Fitting an antibody to a DUF6894 protein

How can an antibody grip a surface where charged side chains, small polar residues and glycines mingle with scattered nonpolar groups? Burying a polar group costs it its water, so the binder must supply partners as well as a matching shape. This is the problem posed by the strands and loops of our target, a DUF6894 domain-containing protein from Sphingomonadales, whose sequence here may be a single domain.

Target: MPSYSFHLQTARSTQLMQGSGRDFPDLRSALAEAQRAARSLIHKQVRRAPCALHGSLDIRDERGSAVARILLAEVARQIS

Starting antibody Fv: VH: EVQLQQSGPVLVKPGASVKISCKASGYRFIYFFMHWVRQSNGKSLEWIGRIIPYDGSTSYKHNFKDKASLTVDKSSSTAYMELHSLTSEDSAVYYCARNFARYWGQGTTLTVSS VL: QAVVTQESALTTSPGETVTLTCRSSTGAVEALRNANWVQEKPDHLFTGLIAGGSSRRPGVPARFSGSLIGDKAALTITGAQTEDEAIYFCALRYSDRLVFGGGTKLTVL

Here is the predicted structure of the unmutated complex.
Amino acid sequence: MPSYSFHLQTARSTQLMQGSGRDFPDLRSALAEAQRAARSLIHKQVRRAPCALHGSLDIRDERGSAVARILLAEVARQIS
Amino acid sequence: EVQLQQSGPVLVKPGASVKISCKASGYRFIYFFMHWVRQSNGKSLEWIGRIIPYDGSTSYKHNFKDKASLTVDKSSSTAYMELHSLTSEDSAVYYCARNFARYWGQGTTLTVSS
Amino acid sequence: QAVVTQESALTTSPGETVTLTCRSSTGAVEALRNANWVQEKPDHLFTGLIAGGSSRRPGVPARFSGSLIGDKAALTITGAQTEDEAIYFCALRYSDRLVFGGGTKLTVL
Repeated sequence: MPSYSFHLQTARSTQLMQGSGRDFPDLRSALAEAQRAARSLIHKQVRRAPCALHGSLDIRDERGSAVARILLAEVARQIS
Repeated sequence: EVQLQQSGPVLVKPGASVKISCKASGYRFIYFFMHWVRQSNGKSLEWIGRIIPYDGSTSYKHNFKDKASLTVDKSSSTAYMELHSLTSEDSAVYYCARNFARYWGQGTTLTVSS
Repeated sequence: QAVVTQESALTTSPGETVTLTCRSSTGAVEALRNANWVQEKPDHLFTGLIAGGSSRRPGVPARFSGSLIGDKAALTITGAQTEDEAIYFCALRYSDRLVFGGGTKLTVL
């Protein structure tokens, strides 16, 4: 049961997300959780500052290898 | 395989400070939160706090904010907890843990005796 | 602030099915859906069993399963064995914090 870390990448910083270090049955499950986290971030930003989102949620495995990336602008487009 | 190796048992007098170490191996240390937990003689588990090794940021349970200080050394993949102003009520077994209690260190017994 | 409550003790017999429960004073469904279960055996031996509510960790026997039953997280042992005699803790995540239940002492006789 693999573990993943979620990294919020913006122009200014990289931030390790609060849900990082969870175990998942597979990468597909980790992606589903990362998508949910991205939607939550976008909802907060749209309420405060409804401007174009820049950045991504990067998913890394226990070795630190990047295994997936979710573009925040794409998620925002999908829920708008 | 993930391993968390803690420093050995400590016997100190009231008012002292101690520093407990937790050396991690088998994974990318800086990308995963490290939690600290204690188990008192009543068998209850208490979450003390967590540190994000990536940026060193910490979060503590309210009653531990002045009791514990969490740090990391990225180069040695080691997390530290310093406990301050110790009293006999702080006597417990202290654990580092990763993944919301999935991976546990072997524990460090702290005895505070006058 | 949340209080996490578990049965203090349960007794079962080899081959029986037993269910341990975990509830939260806040009723936080998301925390319960993602409950973690930890086994403590004698001499402070802690082993993680279940993460994310239902995901068994590598090496954990298939007889252990985690679920959400109503407003409670549940750990079910289907066909309990004598080696399952232990203390079982529920750990709930609230944001980046953990809150532990008081633990359930399981006796297998």

All structures and binding effects here are computed, and only experiment could confirm them. Numbering runs sequentially along each chain, and binder residues are labelled heavy or light.

At the start, heavy CDR-H1 lies across the target's Ser3, His7, Gly21 and Glu62, while CDR-H2 meets its Thr14 and Leu16. In CDR-H3, heavy Arg98 and Arg102 form salt bridges with target Glu62 and Asp23, respectively. Each variant is made from, and compared with, the best design so far.

1. Q: Evaluate heavy F33L: is the predicted binder better, worse or equivalent? A: Worse. Heavy Phe33, in CDR-H1, rests against target Leu16 and Gln18. With the smaller leucine, no reliable binding arrangement emerges, so the ring may be supporting the fit in this design. The starting design stays.

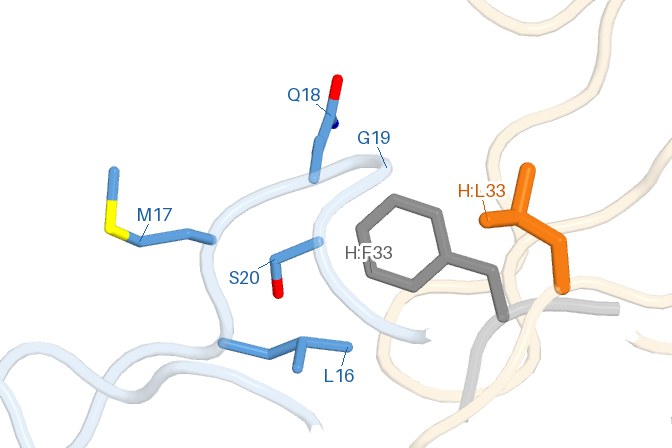
Heavy F33L near target Leu16, Gln18 and Gly19, with the old side chain gray, the new one orange and target residues blue. Dashes in these pictures mark polar contacts in a single prediction; the text counts only contacts that most of the models share.

2. Q: Is the light R56V variant predicted to bind more poorly than the best design so far? A: Yes, more poorly. Light Arg56, in CDR-L2, only grazes target Met1, yet the valine variant cannot be placed on the target with confidence. So faint a contact does not explain the result. The change is set aside.

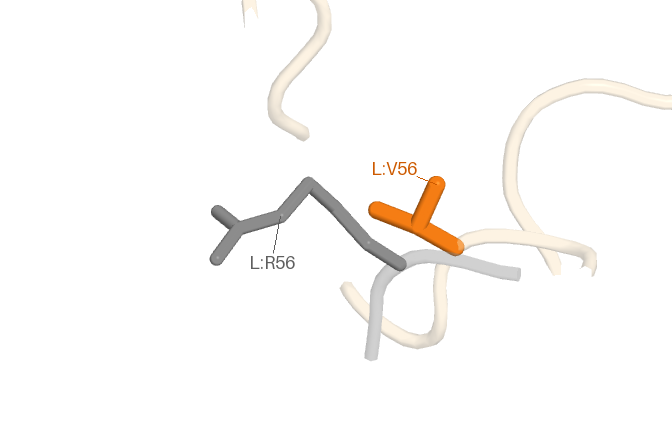
Light R56V, with no target residue close enough to draw.

3. Q: What would you expect heavy I52L with light S55M to do to binding, if anything? A: Probably strengthen it. In CDR-H2, heavy Leu52 keeps isoleucine's contact with target Leu16 and adds Gln18. In CDR-L2, light Met55 meets target Met1 as serine did, but offers more nonpolar surface. Heavy Tyr27 also gains target Glu62, while heavy Tyr31 gains target Leu16 and a hydrogen bond to Arg60, giving up Gly64. The credit cannot be divided here, and both changes are carried forward.

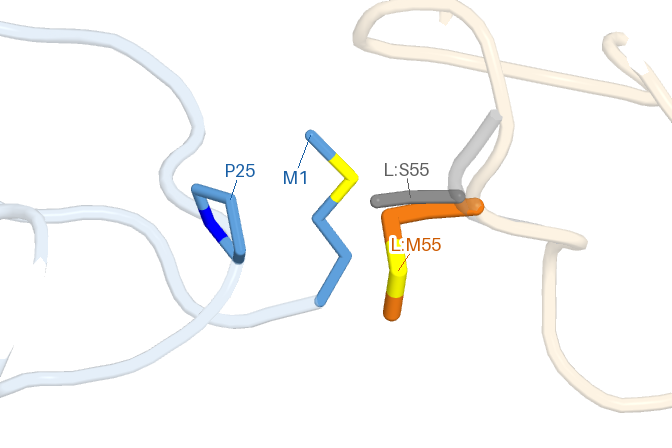
Light S55M beside target Met1 and Pro25, with the old binder laid onto the new pose.

4. Q: Judge light V29E: does predicted binding drop? A: No, it holds about steady. Neither valine nor glutamate at this CDR-L1 position has a lasting target contact, so the added charge probably has little to act on. Light Val29 stays.

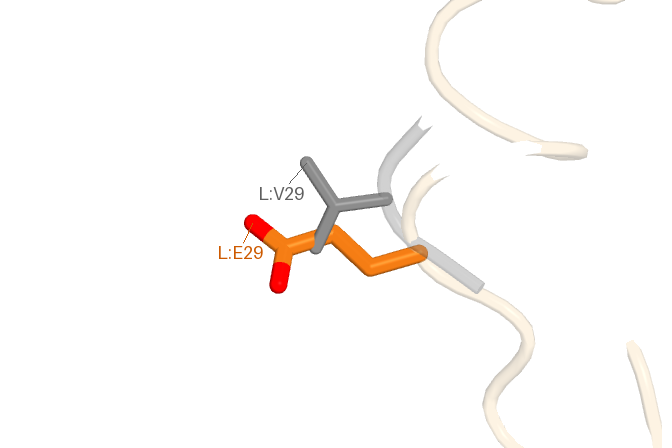
Light V29E, with no target residue near enough to show.

5. Q: Evaluate heavy F33L with light R56V: is the predicted binder better, worse or equivalent? A: Far better. Heavy Phe33, which by now touches target Gly19, gives way to a leucine against Ser20. Light residue 56 has no steady contact before or after. Heavy Tyr31 gains a backbone hydrogen bond with target Gly21, and heavy Tyr54 bonds to the backbone of target Thr14, although contacts with target Tyr4 and Gln18 go. Each change hurt alone in the starting design, so the pairing, the changes from variant 3, or both may make the difference. Both are kept.

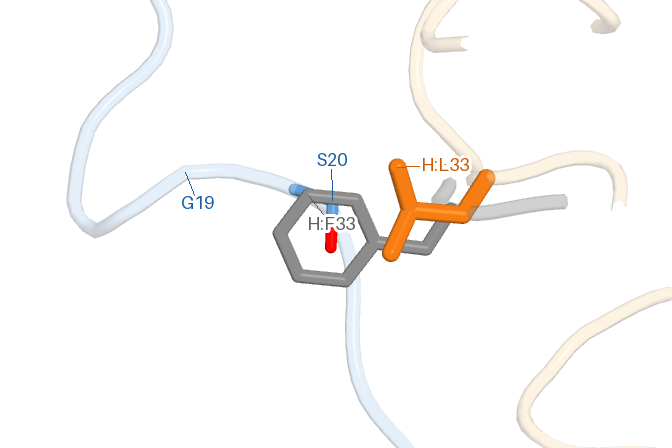
Heavy F33L beside target Gly19 and Ser20.

6. Q: Is heavy L52F with heavy R102Y predicted to give a poorer binder? A: Yes, far poorer. Heavy Phe52 reaches target Gly19 and Ser20 as well as Leu16. Heavy Tyr102, however, merely touches target Met1, losing arginine's salt bridge to Asp23 and hydrogen bonds to Ser3 and the Met1 backbone. That lost network is a plausible cause, though the bulkier ring at heavy 52 may contribute. Neither is kept.

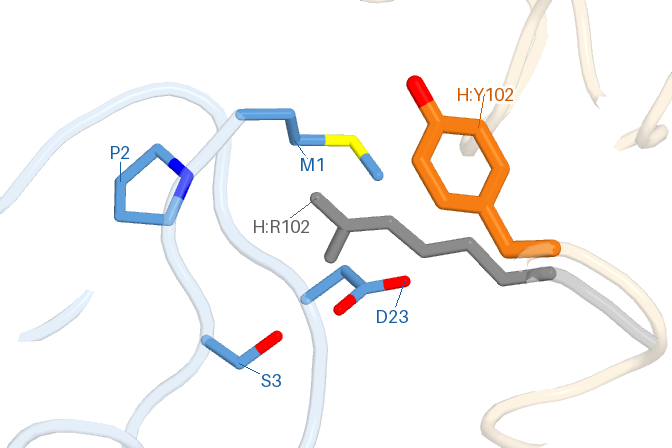
Heavy R102Y near target Met1, Ser3 and Asp23.

7. Q: What would you expect heavy Y31S with heavy F32Q to do to binding? A: Probably weaken it greatly. Heavy Tyr31 lies against target His7 and Leu16 and hydrogen-bonds to Arg60, while heavy Phe32 covers target Ser3, Gly21 and Glu62. With smaller polar groups replacing both rings, no dependable complex is modelled, perhaps because CDR-H1 loses so much contact surface. Both rings stay.

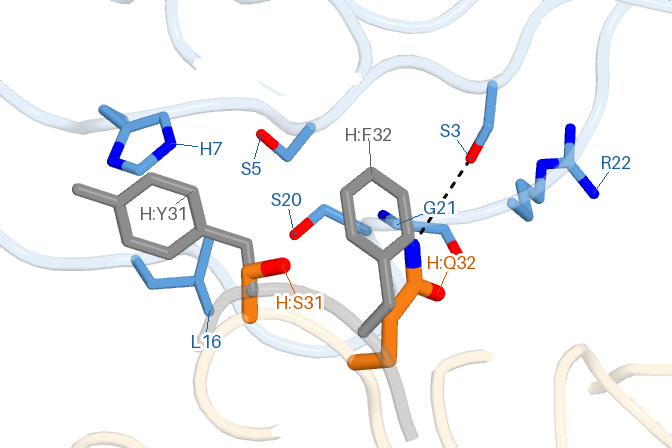
Heavy Y31S and F32Q near target Ser3, His7, Leu16 and Gly21.

8. Q: Judge heavy Y27V: does predicted binding drop? A: Yes, sharply. Heavy Tyr27, in CDR-H1, leans on target Glu62, and the valine variant has no trustworthy placement. The ring may brace its own loop as well as touching the target, and it is retained.

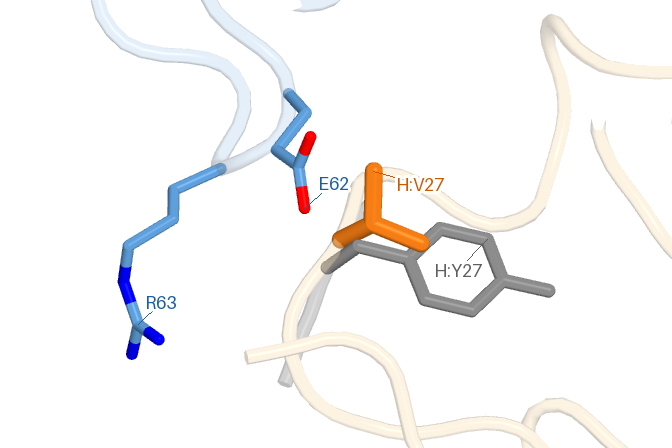
Heavy Y27V near target Glu62 and Arg63, with the variant laid onto the earlier design's pose.

9. Q: Evaluate heavy Y31T with heavy R102L: is the predicted binder better, worse or equivalent? A: Far worse. Heavy Thr31 keeps target Leu16 and the backbone bond with Gly21, but loses His7 and Arg60. Heavy Leu102 touches target Met1, but its hydrocarbon side chain cannot pair with Asp23 or Ser3. Either loss could matter, and both changes are dropped.

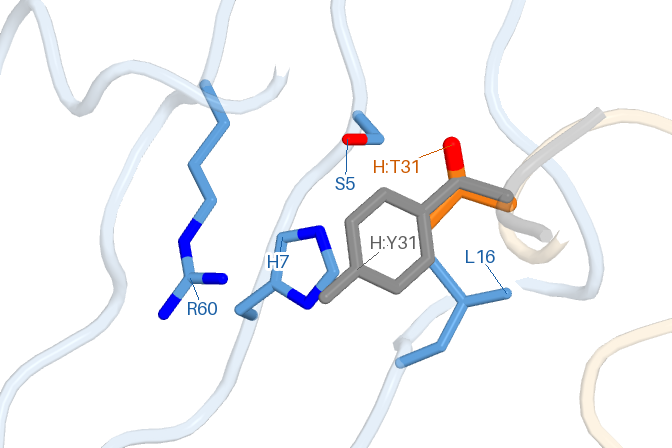
Heavy Y31T near target Ser5, His7, Leu16 and Arg60.

10. Q: Is the light M55S variant predicted to be a poorer binder? A: Yes, much poorer. Light Met55 now nestles against target Met1 and Pro25, whereas serine only brushes Met1. Heavy Arg102 also loses its hydrogen bond to target Ser3. This reversal isolates one change from variant 3 and suggests that a long nonpolar side chain suits this patch. Methionine stays.

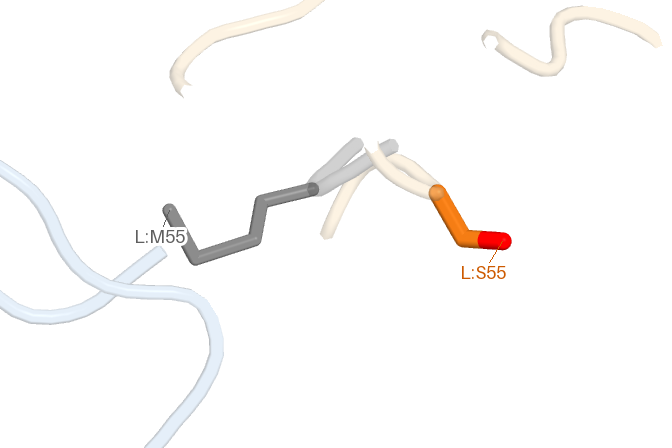
Light M55S, with the old binder laid onto the new pose and no target residue close enough to draw.

11. Q: What would you expect heavy L52V with heavy Y103D to do to binding? A: Probably weaken it. The shorter heavy Val52 touches target Gly19 instead of Leu16. Heavy Tyr103, in CDR-H3, skims target Glu62, while aspartate makes no lasting contact. Heavy Tyr31 also loses target Leu16 and its hydrogen bond to Arg60. Poorer cover of Leu16 or an acid near Glu62 could be responsible. Neither change is kept.

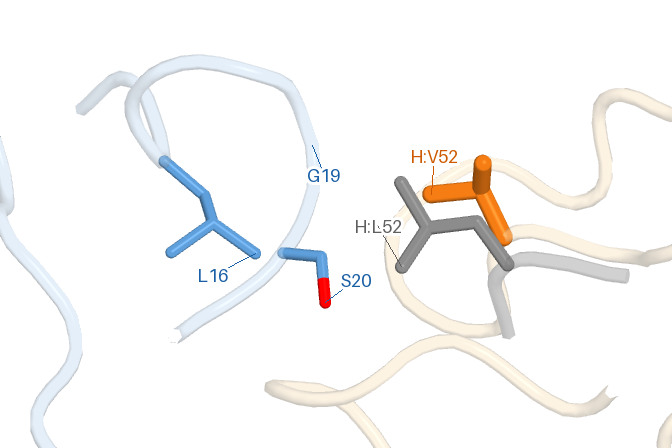
Heavy L52V near target Leu16, Gly19 and Ser20.

12. Q: Judge heavy Y31L: does predicted binding drop? A: Yes, it drops. Leucine preserves the backbone bond with target Gly21, but loses tyrosine's contacts with His7 and Leu16 and its hydrogen bond to Arg60. Nonpolar bulk alone seems a poor substitute for a ring with a hydroxyl. Tyrosine stays.

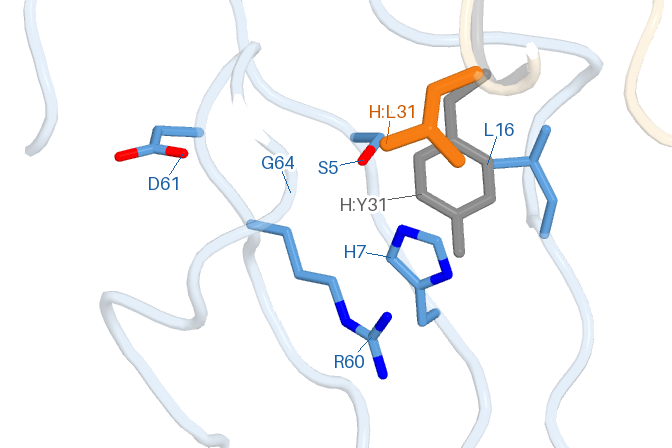
Heavy Y31L near target His7, Leu16 and Arg60.

13. Q: Evaluate heavy Y27V with heavy L52N: is the predicted binder better, worse or equivalent? A: Far worse. Heavy Val27 still touches target Glu62, and heavy Asn52 still touches target Leu16, now with a polar amide. The antibody shifts, however, and heavy Tyr31 trades target Leu16 and its bonds to Gly21 and Arg60 for other contacts. Heavy Y27V was already very costly alone, so asparagine's share is unclear. Both are discarded.

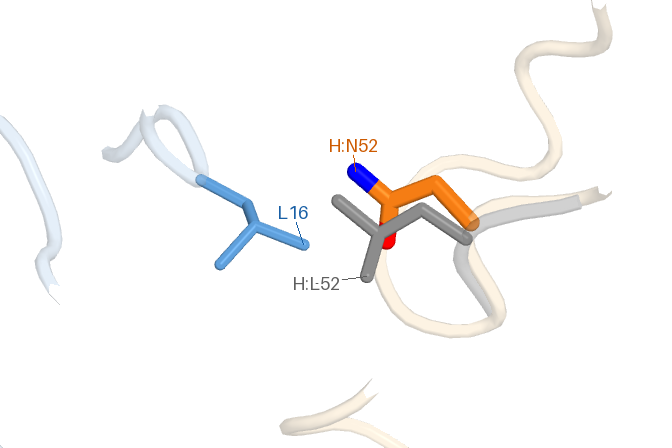
Heavy L52N beside target Leu16, with the old binder laid onto the new pose.

14. Q: Is heavy R102Y with light M55L predicted to give a poorer binder? A: Yes, far poorer. Light Leu55 keeps target Met1 and Pro25 and adds Phe24, but heavy Tyr102 again loses arginine's salt bridge and hydrogen bonds. Every variant replacing heavy Arg102 has fared badly, which implicates it, although none changes it alone. Neither change is kept.

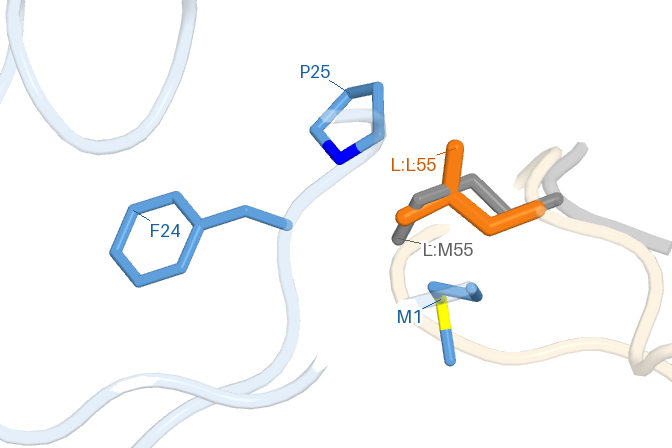
Light M55L beside target Met1, Phe24 and Pro25.

15. Q: What would you expect heavy Y31E to do to binding? A: Probably weaken it greatly. Glutamate could in principle pair with target Arg60, but no convincing complex is modelled. It lacks the ring that meets target His7 and Leu16, and burying a charge there may be costly. Tyrosine stays.

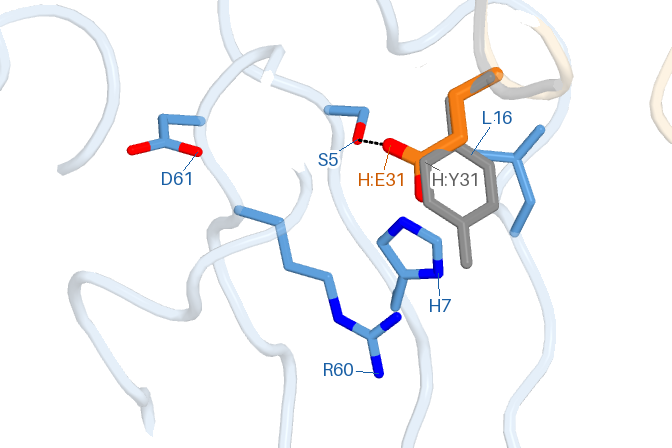
Heavy Y31E near target His7, Leu16, Arg60 and Asp61.

16. Q: Judge heavy Y27S with heavy F32Y: does predicted binding drop? A: Yes, it drops. Heavy Ser27 still touches target Glu62, while heavy Tyr32 keeps target Ser3 and Gly21 but leaves Glu62. Heavy Arg98 loses its salt bridge to target Glu62 and its hydrogen bond to Ser3, which may account for the decline. The pair is not kept.

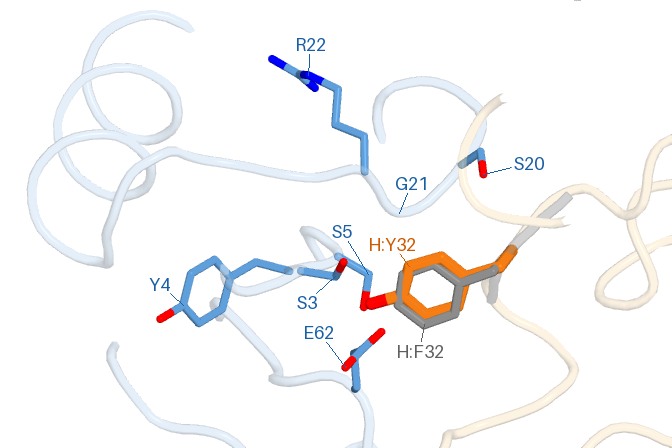
Heavy F32Y near target Ser3, Gly21 and Glu62.

17. Q: Evaluate heavy F32Y alone: is the predicted binder better, worse or equivalent? A: Better. Heavy Tyr32 again keeps target Ser3 and Gly21 and leaves Glu62, but heavy Arg98 retains its bonds. This points to heavy Y27S as the liability in variant 16. The hydroxyl may suit these polar surroundings, though it makes no new contact that explains the gain. The change is kept.

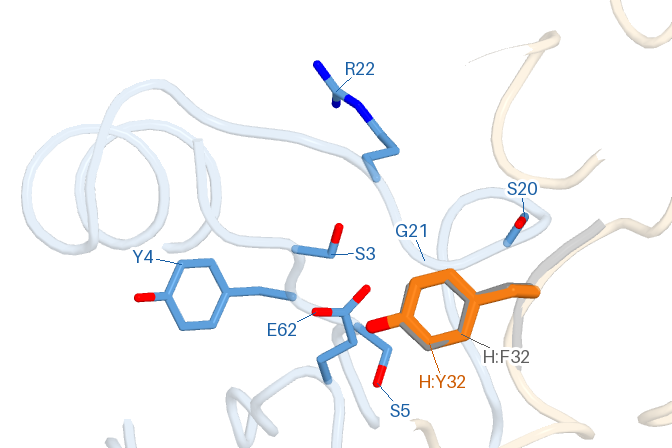
Heavy F32Y near target Ser3, Ser5, Gly21 and Glu62.

Variant 17 is the best design overall, with a confidently modelled interface and far better predicted binding than the start. It carries heavy F32Y, F33L and I52L, and light S55M and R56V.

Final design: VH: EVQLQQSGPVLVKPGASVKISCKASGYRFIYYLMHWVRQSNGKSLEWIGRILPYDGSTSYKHNFKDKASLTVDKSSSTAYMELHSLTSEDSAVYYCARNFARYWGQGTTLTVSS VL: QAVVTQESALTTSPGETVTLTCRSSTGAVEALRNANWVQEKPDHLFTGLIAGGSMVRPGVPARFSGSLIGDKAALTITGAQTEDEAIYFCALRYSDRLVFGGGTKLTVL

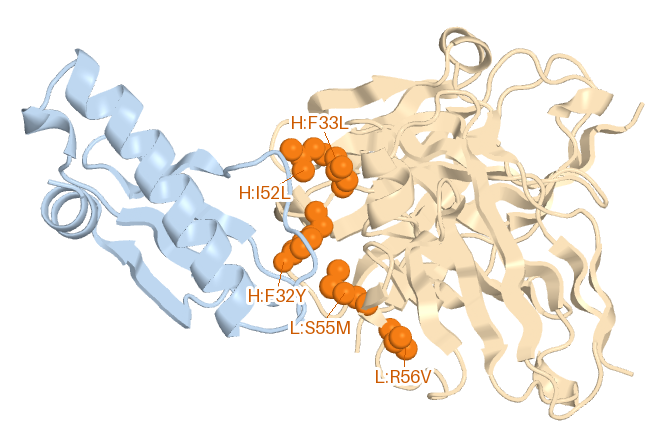
The whole final complex, with the target pale blue, the binder pale orange and side chains that differ from the start as orange spheres.

What does this target want? The predictions favor tyrosines in CDR-H1: heavy Tyr27 beside target Glu62, heavy Tyr31 against target His7 and Leu16 with a hydrogen bond to Arg60, and heavy Tyr32 over target Ser3 and Gly21. They favor a long nonpolar side chain, light Met55, against target Met1, Phe24 and Pro25. They also support keeping the salt bridges from heavy Arg102 to target Asp23 and from heavy Arg98 to target Glu62, though neither arginine is tested alone.

Heavy Leu52 against target Leu16, heavy Leu33 against target Ser20 and light Val56 are favored only as parts of combinations, and the last two hurt when introduced singly into the starting design. The predictions argue against shrinking heavy 27 or light 55, putting leucine or an acid at heavy 31, and giving up the charge at heavy 102, even for extra nonpolar contact elsewhere.